# Designing a minibinder against a NifU family protein

The target was a NifU family protein from Actinomycetes.

Target sequence: MSGQQIVLEELERALETIRPRLRGHAGDMTAEIAAPGVVAVTFEGACETCPAMAVTYAGLVRTELLAVAGVQTVKASQVHASGRSLNRIAKALGGRVVDVESPAPEAQRS

Starting binder: SSAAFRRFFRRVARSYLLLGNFRRAVRLARRLLRKHSIPRRVRRSFRRSKNSPARFVHFLAPMLRFVLNQ

This is the structural model for those sequences.
Amino acid sequence: MSGQQIVLEELERALETIRPRLRGHAGDMTAEIAAPGVVAVTFEGACETCPAMAVTYAGLVRTELLAVAGVQTVKASQVHASGRSLNRIAKALGGRVVDVESPAPEAQRS
Amino acid sequence: SSAAFRRFFRRVARSYLLLGNFRRAVRLARRLLRKHSIPRRVRRSFRRSKNSPARFVHFLAPMLRFVLNQ
């Protein structure tokens, strides 16, 4: 299925949702389209080794960006938590769970 | 109990980290500290951090490690 083109208007709206929430705890971020379907995130003002960055990423930033049409992958080199840890955080705090391994047969959801 | 503490702490974390609502997060954290037997060290960290959005992460982060790793 073609879904490789990121819809820029949706990306901008997602950033307008995300950034004020980060500024509410003295953070910020930038986002770039790194490749077709790939958004790379850089966090600012937050502790790089702090679990707070991982929580913010898994629970807010990754979740909102994955909802943008055409975004298939979100990357953040500053976030060192494993995919399993990020999904546990997301599940606990209402964020989106991302498939980090080969999926088991499940009800259709793509 | 520990389960009740973790559930309520997640509300604090969500308000601060995901919604950016610092004042609500401080209000919830104050309630949490009042309702549970909390070490003096944690209570002092809250007092030092409750007036600054940038500093509040220092109160929250150590507790995140314990709450999310359990």

Every structure and outcome here was predicted by computation, and no binding measurement entered into any of them.

## The binder's first and fourth helices

The first mutant changed R to Q at position 14, L to A at 18 and R to Q at 65, and came out far behind the starting design in the prediction. It had no reliable placement on the target. In the parent, binder R14 had hydrogen-bonded to the backbone of target L93, L18 had rested against target V55, G59 and L93, and R65 had touched target P51. Shrinking the leucine plausibly left a hydrophobic gap, although any of the substitutions could have contributed.

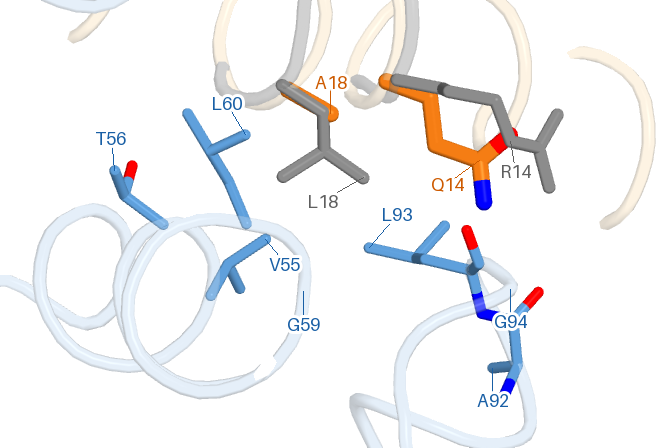
L to A at 18 and R to Q at 14, overlaid on the parent's pose near target V55, G59 and L93, with old side chains gray, new ones orange and target residues blue. Throughout, dashed lines are the polar contacts of just the one model drawn; a bond that most other predictions lack is treated as absent in the text.

With Y to L at position 16, A to Y at 61 and R to V at 65, the next mutant was inferior by the score. Binder L16 still met target H25, and Y61 still met target P51. However, the binder's V65 and L64 both lost P51, so thinner coverage of that proline may have outweighed a new contact between binder V57 and target H25.

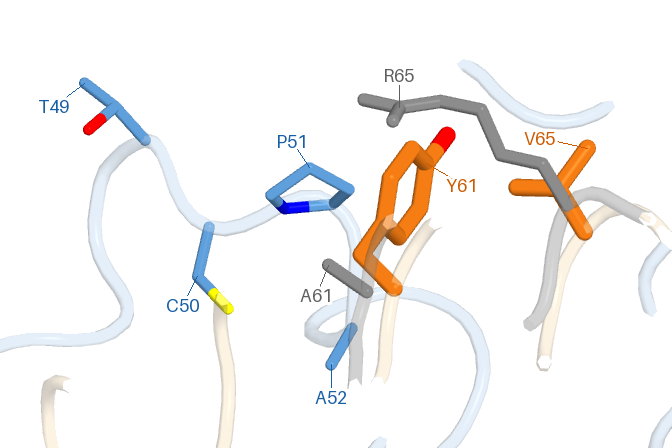
A to Y at 61 and R to V at 65, beside target C50, P51 and A52.

## The end of helix 4 and the patch around target H25

Changing L to Q at position 19, L to F at 68 and N to Q at 69 put the binder ahead in the prediction, and this mutant became the parent. Binder L68 had touched target I89 and made a backbone hydrogen bond to target R88. The phenylalanine gave up that bond but spread across target V55, I89 and L93, while neither glutamine engaged much. A broad ring on a hydrophobic patch was the likeliest explanation, though it was not tested alone. The gain came despite binder L18 and L64 leaving target V55, and R14 losing its bond to target L93.

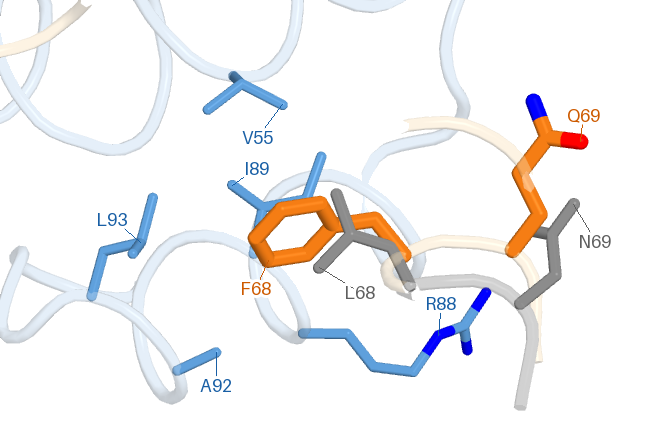
L to F at 68 and N to Q at 69, with target V55, R88, I89 and L93.

Next came S to T at position 15 and Y to F at 16, a pair that proved superior by the score and was carried forward. Neither residue at 15 held a steady contact, and both rings at 16 lay against target H25. Binder V57 gained that histidine, while R10 lost target L93. These small shifts did not clearly explain the improvement.

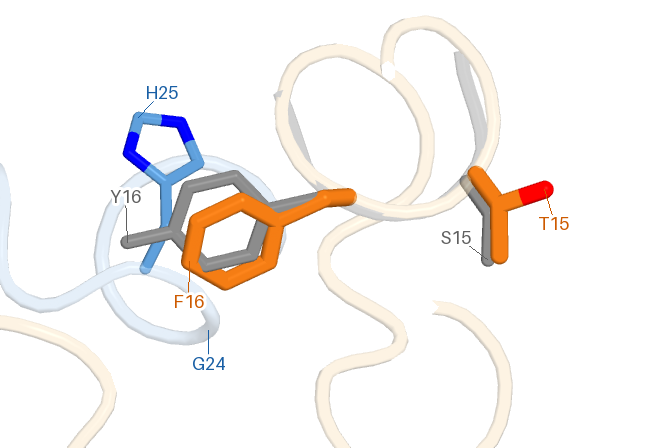
Y to F at 16 and S to T at 15, near target G24 and H25.

A mutant carrying L to M at position 17, A to V at 54 and Q to Y at 70 fell far behind in the prediction. Binder M17 kept the leucine's backbone hydrogen bond to target H25 and its packing on H25, A52 and V55. The new valine reached target A26, and the tyrosine traded a backbone bond to target R88 for contact with P51, A54 and A81. Binder R14 slipped off target L93, but the contacts hardly accounted for so large a drop.

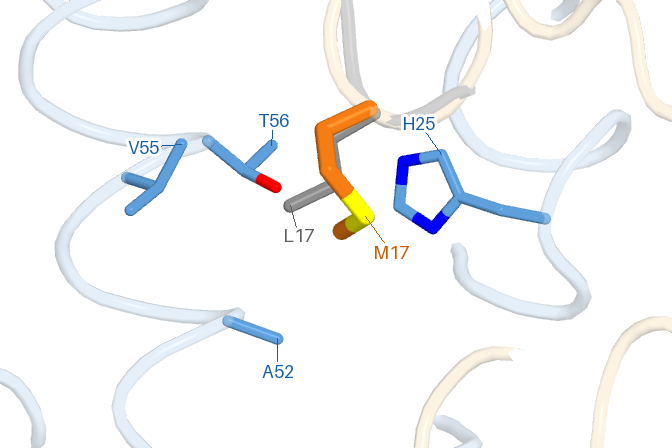
L to M at 17, among target H25, A52 and V55.

The score was also far inferior for F to Q at position 16, G to S at 20 and F to W at 68, which together left no dependable model of the complex. Glutamine removed the ring that had lain on target H25, and tryptophan may have been too bulky for the patch around target V55 and I89. The glycine had only grazed the target, but may have helped the binder's loop to turn.

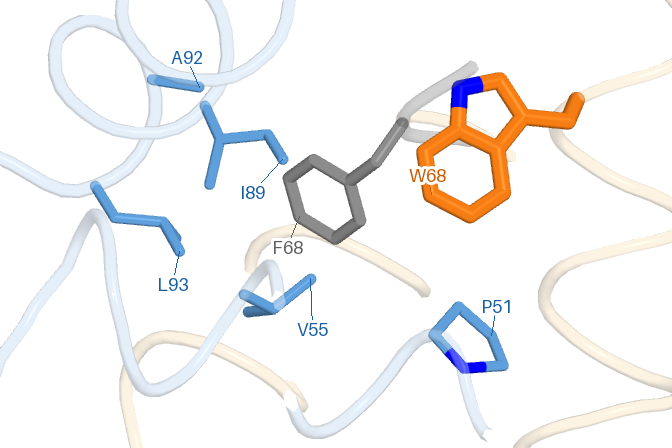
F to W at 68, overlaid on the parent's pose near target V55, I89 and L93.

Substituting F to W at position 16, L to S at 18 and G to E at 20 left the binder far behind in the prediction, again without a settled pose. A small, polar serine seemed a poor replacement for the leucine that had covered target G59, L60 and L93. Its effect could not be separated from the larger ring beside target H25 or the loss of the glycine.

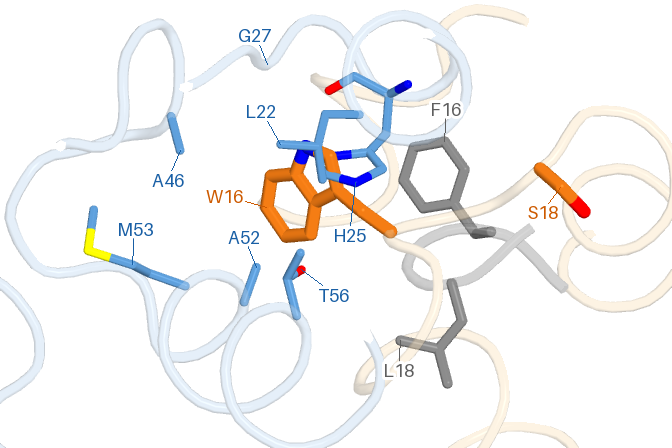
L to S at 18 and F to W at 16, overlaid on the parent's pose with target H25, A52 and T56.

## The binder's tail and the target's I89

R to K at position 14 with Q to M at 70 came out ahead in the prediction, giving a new parent. Binder K14 stayed against target L93, without the arginine's hydrogen bond to the backbone of A92. Where Q70 had bonded through its backbone to target R88, M70 settled on target P51 and I89, and binder Q69 took over the bond. Binder F68 also reached target A92, although V57 lost H25. The flexible, nonpolar methionine probably extended the hydrophobic interface, but the credit belonged to the pair.

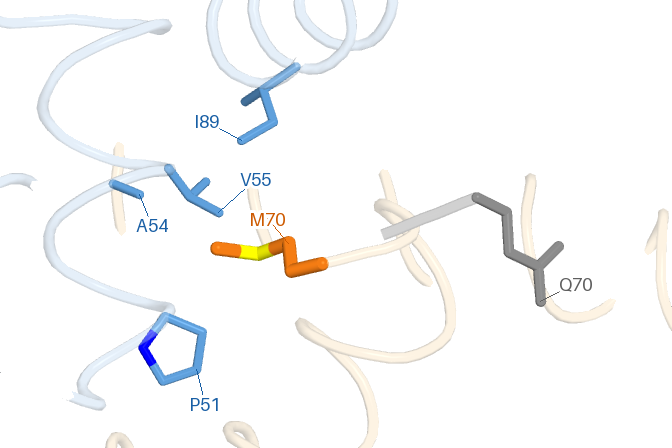
Q to M at 70 beside target P51 and I89, with the old binder overlaid on the new pose.

The mutant with L to N at position 17 and M to F at 70 was far inferior by the score, and could not be placed with confidence. Asparagine put a polar amide where leucine had fitted against target H25, A52 and V55. The rigid phenylalanine may also have suited target P51 and I89 less well than methionine.

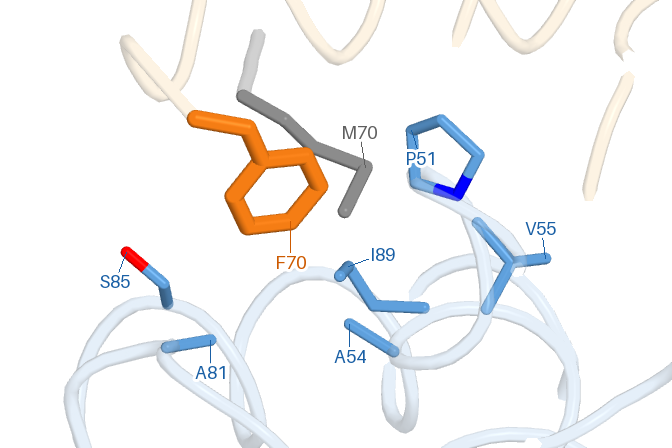
M to F at 70, near target P51, A54 and I89.

After R to I at position 65 and F to Q at 68, the prediction put the binder far behind. Binder I65 still touched target P51, but Q68 kept only target I89, losing V55, A92, L93 and a backbone bond to R88. The binder's Q69 lost its own bond to R88, and M70 came away from P51 and I89. This suggested that the ring at 68 had helped to seat the whole tail.

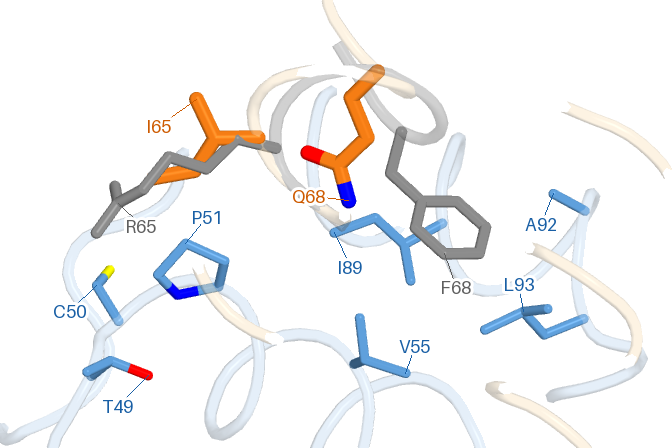
F to Q at 68 and R to I at 65, with target P51, V55, I89 and L93.

## The C-terminal end of the binder's first helix

Combining F to Q at position 16, L to M at 18 and Q to L at 69 gave a far inferior score and no trustworthy pose. The substitutions disturbed the binder at target H25, L60 and R88 all at once. Since Q69 had bonded through its backbone, which leucine shared, the helix 1 changes seemed the likelier cause.

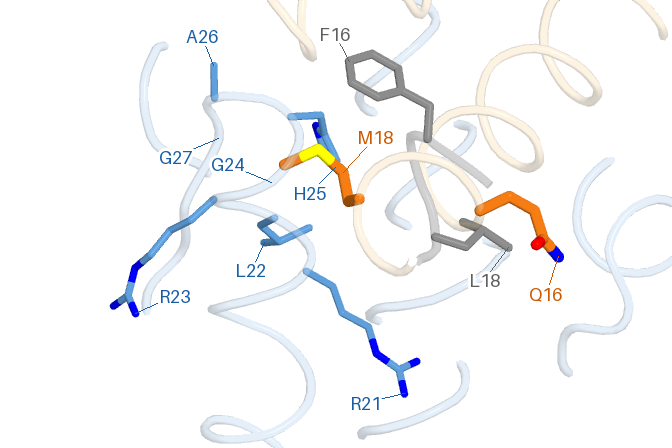
L to M at 18 and F to Q at 16, overlaid on the parent's pose near target R21, G24 and H25.

F to T at position 16 and Q to D at 19 likewise finished far behind in the prediction, with the binder's placement uncertain. Threonine offered target H25 much less surface than a ring. Binder Q19 had merely brushed target R21, and an opposite charge there did not rescue the mutant. Both new residues also tend to be poor helix formers.

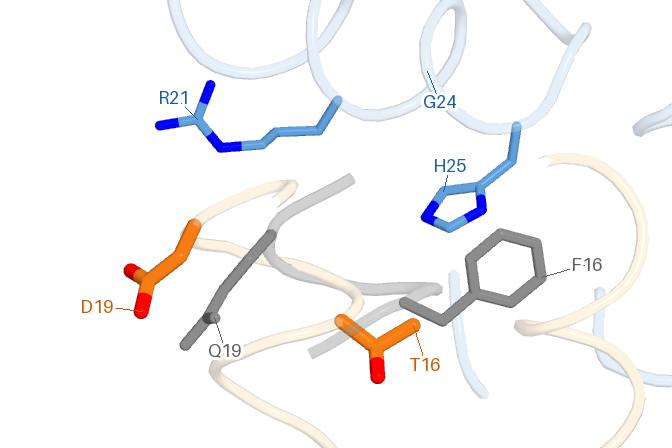
F to T at 16 and Q to D at 19, near target R21, G24 and H25.

Three reversions, K to R at position 14, F to Y at 16 and F to L at 68, were together far inferior by the score. The binder shifted, with R14 hydrogen-bonding to the backbone of target L93 and G94, and Y16 to target H25. Meanwhile binder L17 lost target H25 and A52, and L68 held only target R88. The new polar contacts apparently could not repay the lost packing.

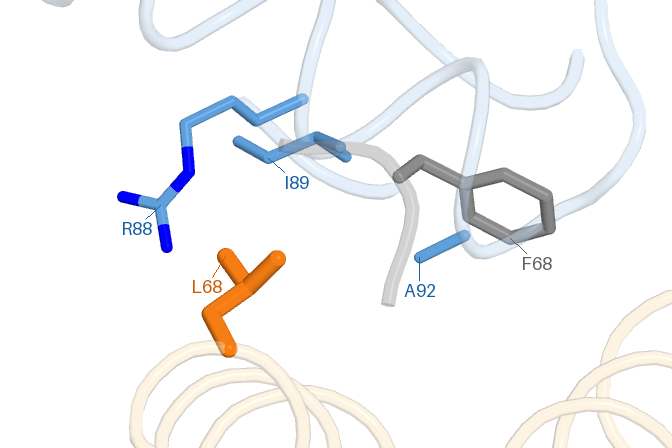
F to L at 68 near target R88, I89 and A92, with the old binder overlaid on the new pose.

Far behind in the prediction, too, was the mutant with L to A at position 17, L to M at 18 and R to L at 65. Binder A17 preserved the backbone bond to target H25 but no longer packed against H25, A52 or V55. Binder M18 missed target L60, while L65 stayed on target P51. The hydrogen bond evidently needed side-chain packing around it.

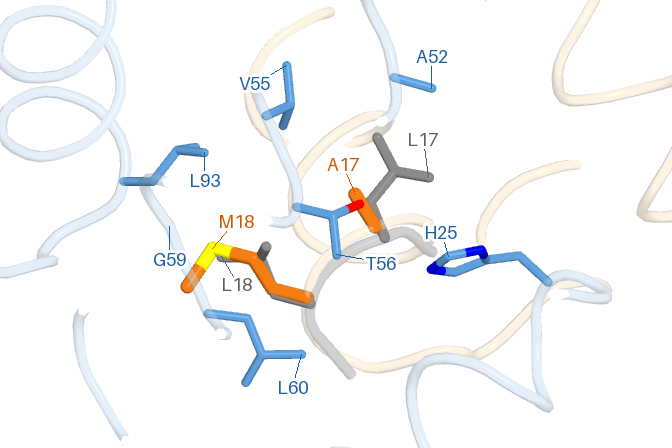
L to M at 18 and L to A at 17, with target H25, A52, V55 and L60.

L to W at position 18 and M to W at 70 yielded a mutant inferior by the score. Binder W18 kept the leucine's partners, added target A90 and G95, and hydrogen-bonded to the backbone of target V55. Binder W70 added target A54 and A81. Yet K14 traded its packing on target L93 for a hydrogen bond, and Q69 lost its bond to target R88, so the bulky rings may have displaced their neighbours.

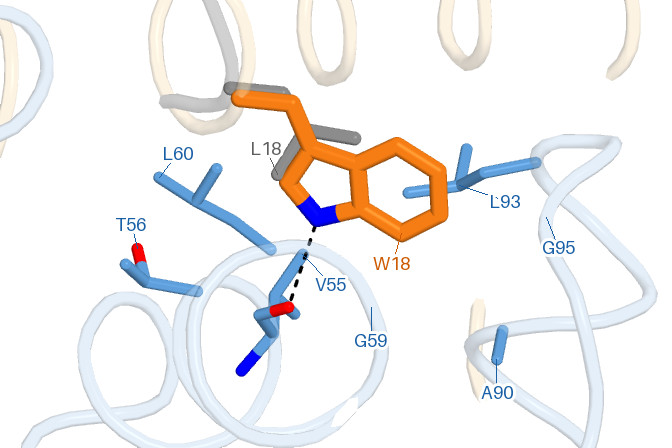
L to W at 18, among target V55, G59, L60 and L93.

## The face over the target's P51

With V to L at position 57 and A to W at 61, the binder came out far behind in the prediction. Binder L57 now rested on target A52, which the valine had only skimmed, and W61 met target P51 as the alanine had. Binder M70 also gained target V55. Crowding was possible, but the contacts gave no clear reason for the drop.

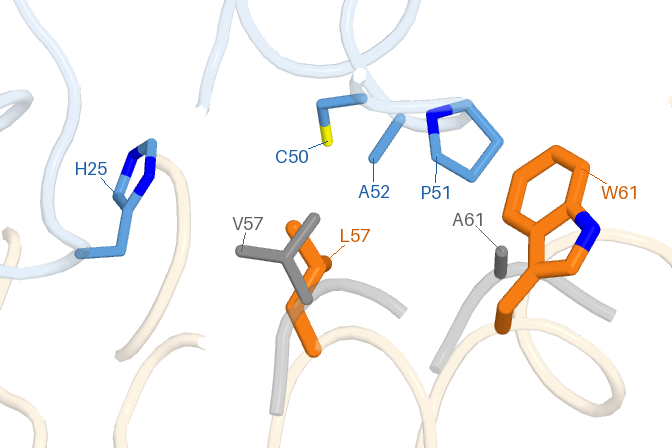
V to L at 57 and A to W at 61, near target H25, P51 and A52.

F to I at position 22 and R to K at 65 came out about level by the score, and the parent was retained. Binder I22 lost a glancing contact with target G24, and K65 scarcely reached target P51, suggesting that neither original contact had mattered much.

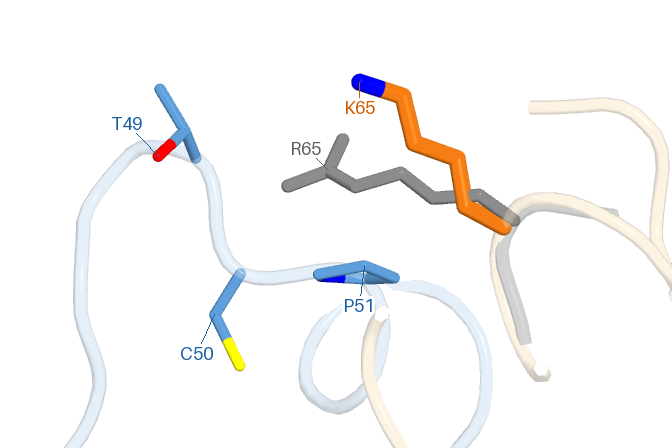
R to K at 65, beside target T49, C50 and P51.

## The interface as a whole

The best design was the mutant that introduced K14 and M70, having inherited T15, F16, Q19, F68 and Q69. It came out far ahead of the start in the prediction, with a confidently modelled interface.

Final binder: SSAAFRRFFRRVAKTFLLQGNFRRAVRLARRLLRKHSIPRRVRRSFRRSKNSPARFVHFLAPMLRFVFQM

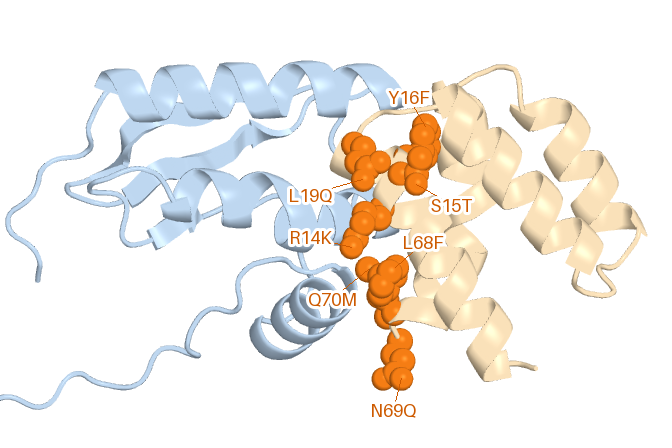
The final complex, with the target pale blue, the binder pale orange and side chains that differ from the start as orange spheres.

The predictions favored closely fitted hydrophobic side chains in two regions, though the grouped substitutions left each individual preference an inference. On binder helix 1, they favored F16 against target H25, L17 against target H25, A52 and V55 with its backbone bond to H25, and L18 over target G59, L60 and L93. At the other end, they favored F68 across target V55, I89, A92 and L93, and a flexible M70 on target P51 and I89, with backbone bonds to target R88 alongside. Binder A61 and L64 covered target P51, while position 65 accepted either R or K.

The changes to avoid were small or polar residues at binder positions 16, 17, 18 and 68, and extra bulk at 61 or 70. Every mutant that introduced tryptophan fell behind, and added contacts or hydrogen bonds were no guarantee of a better prediction.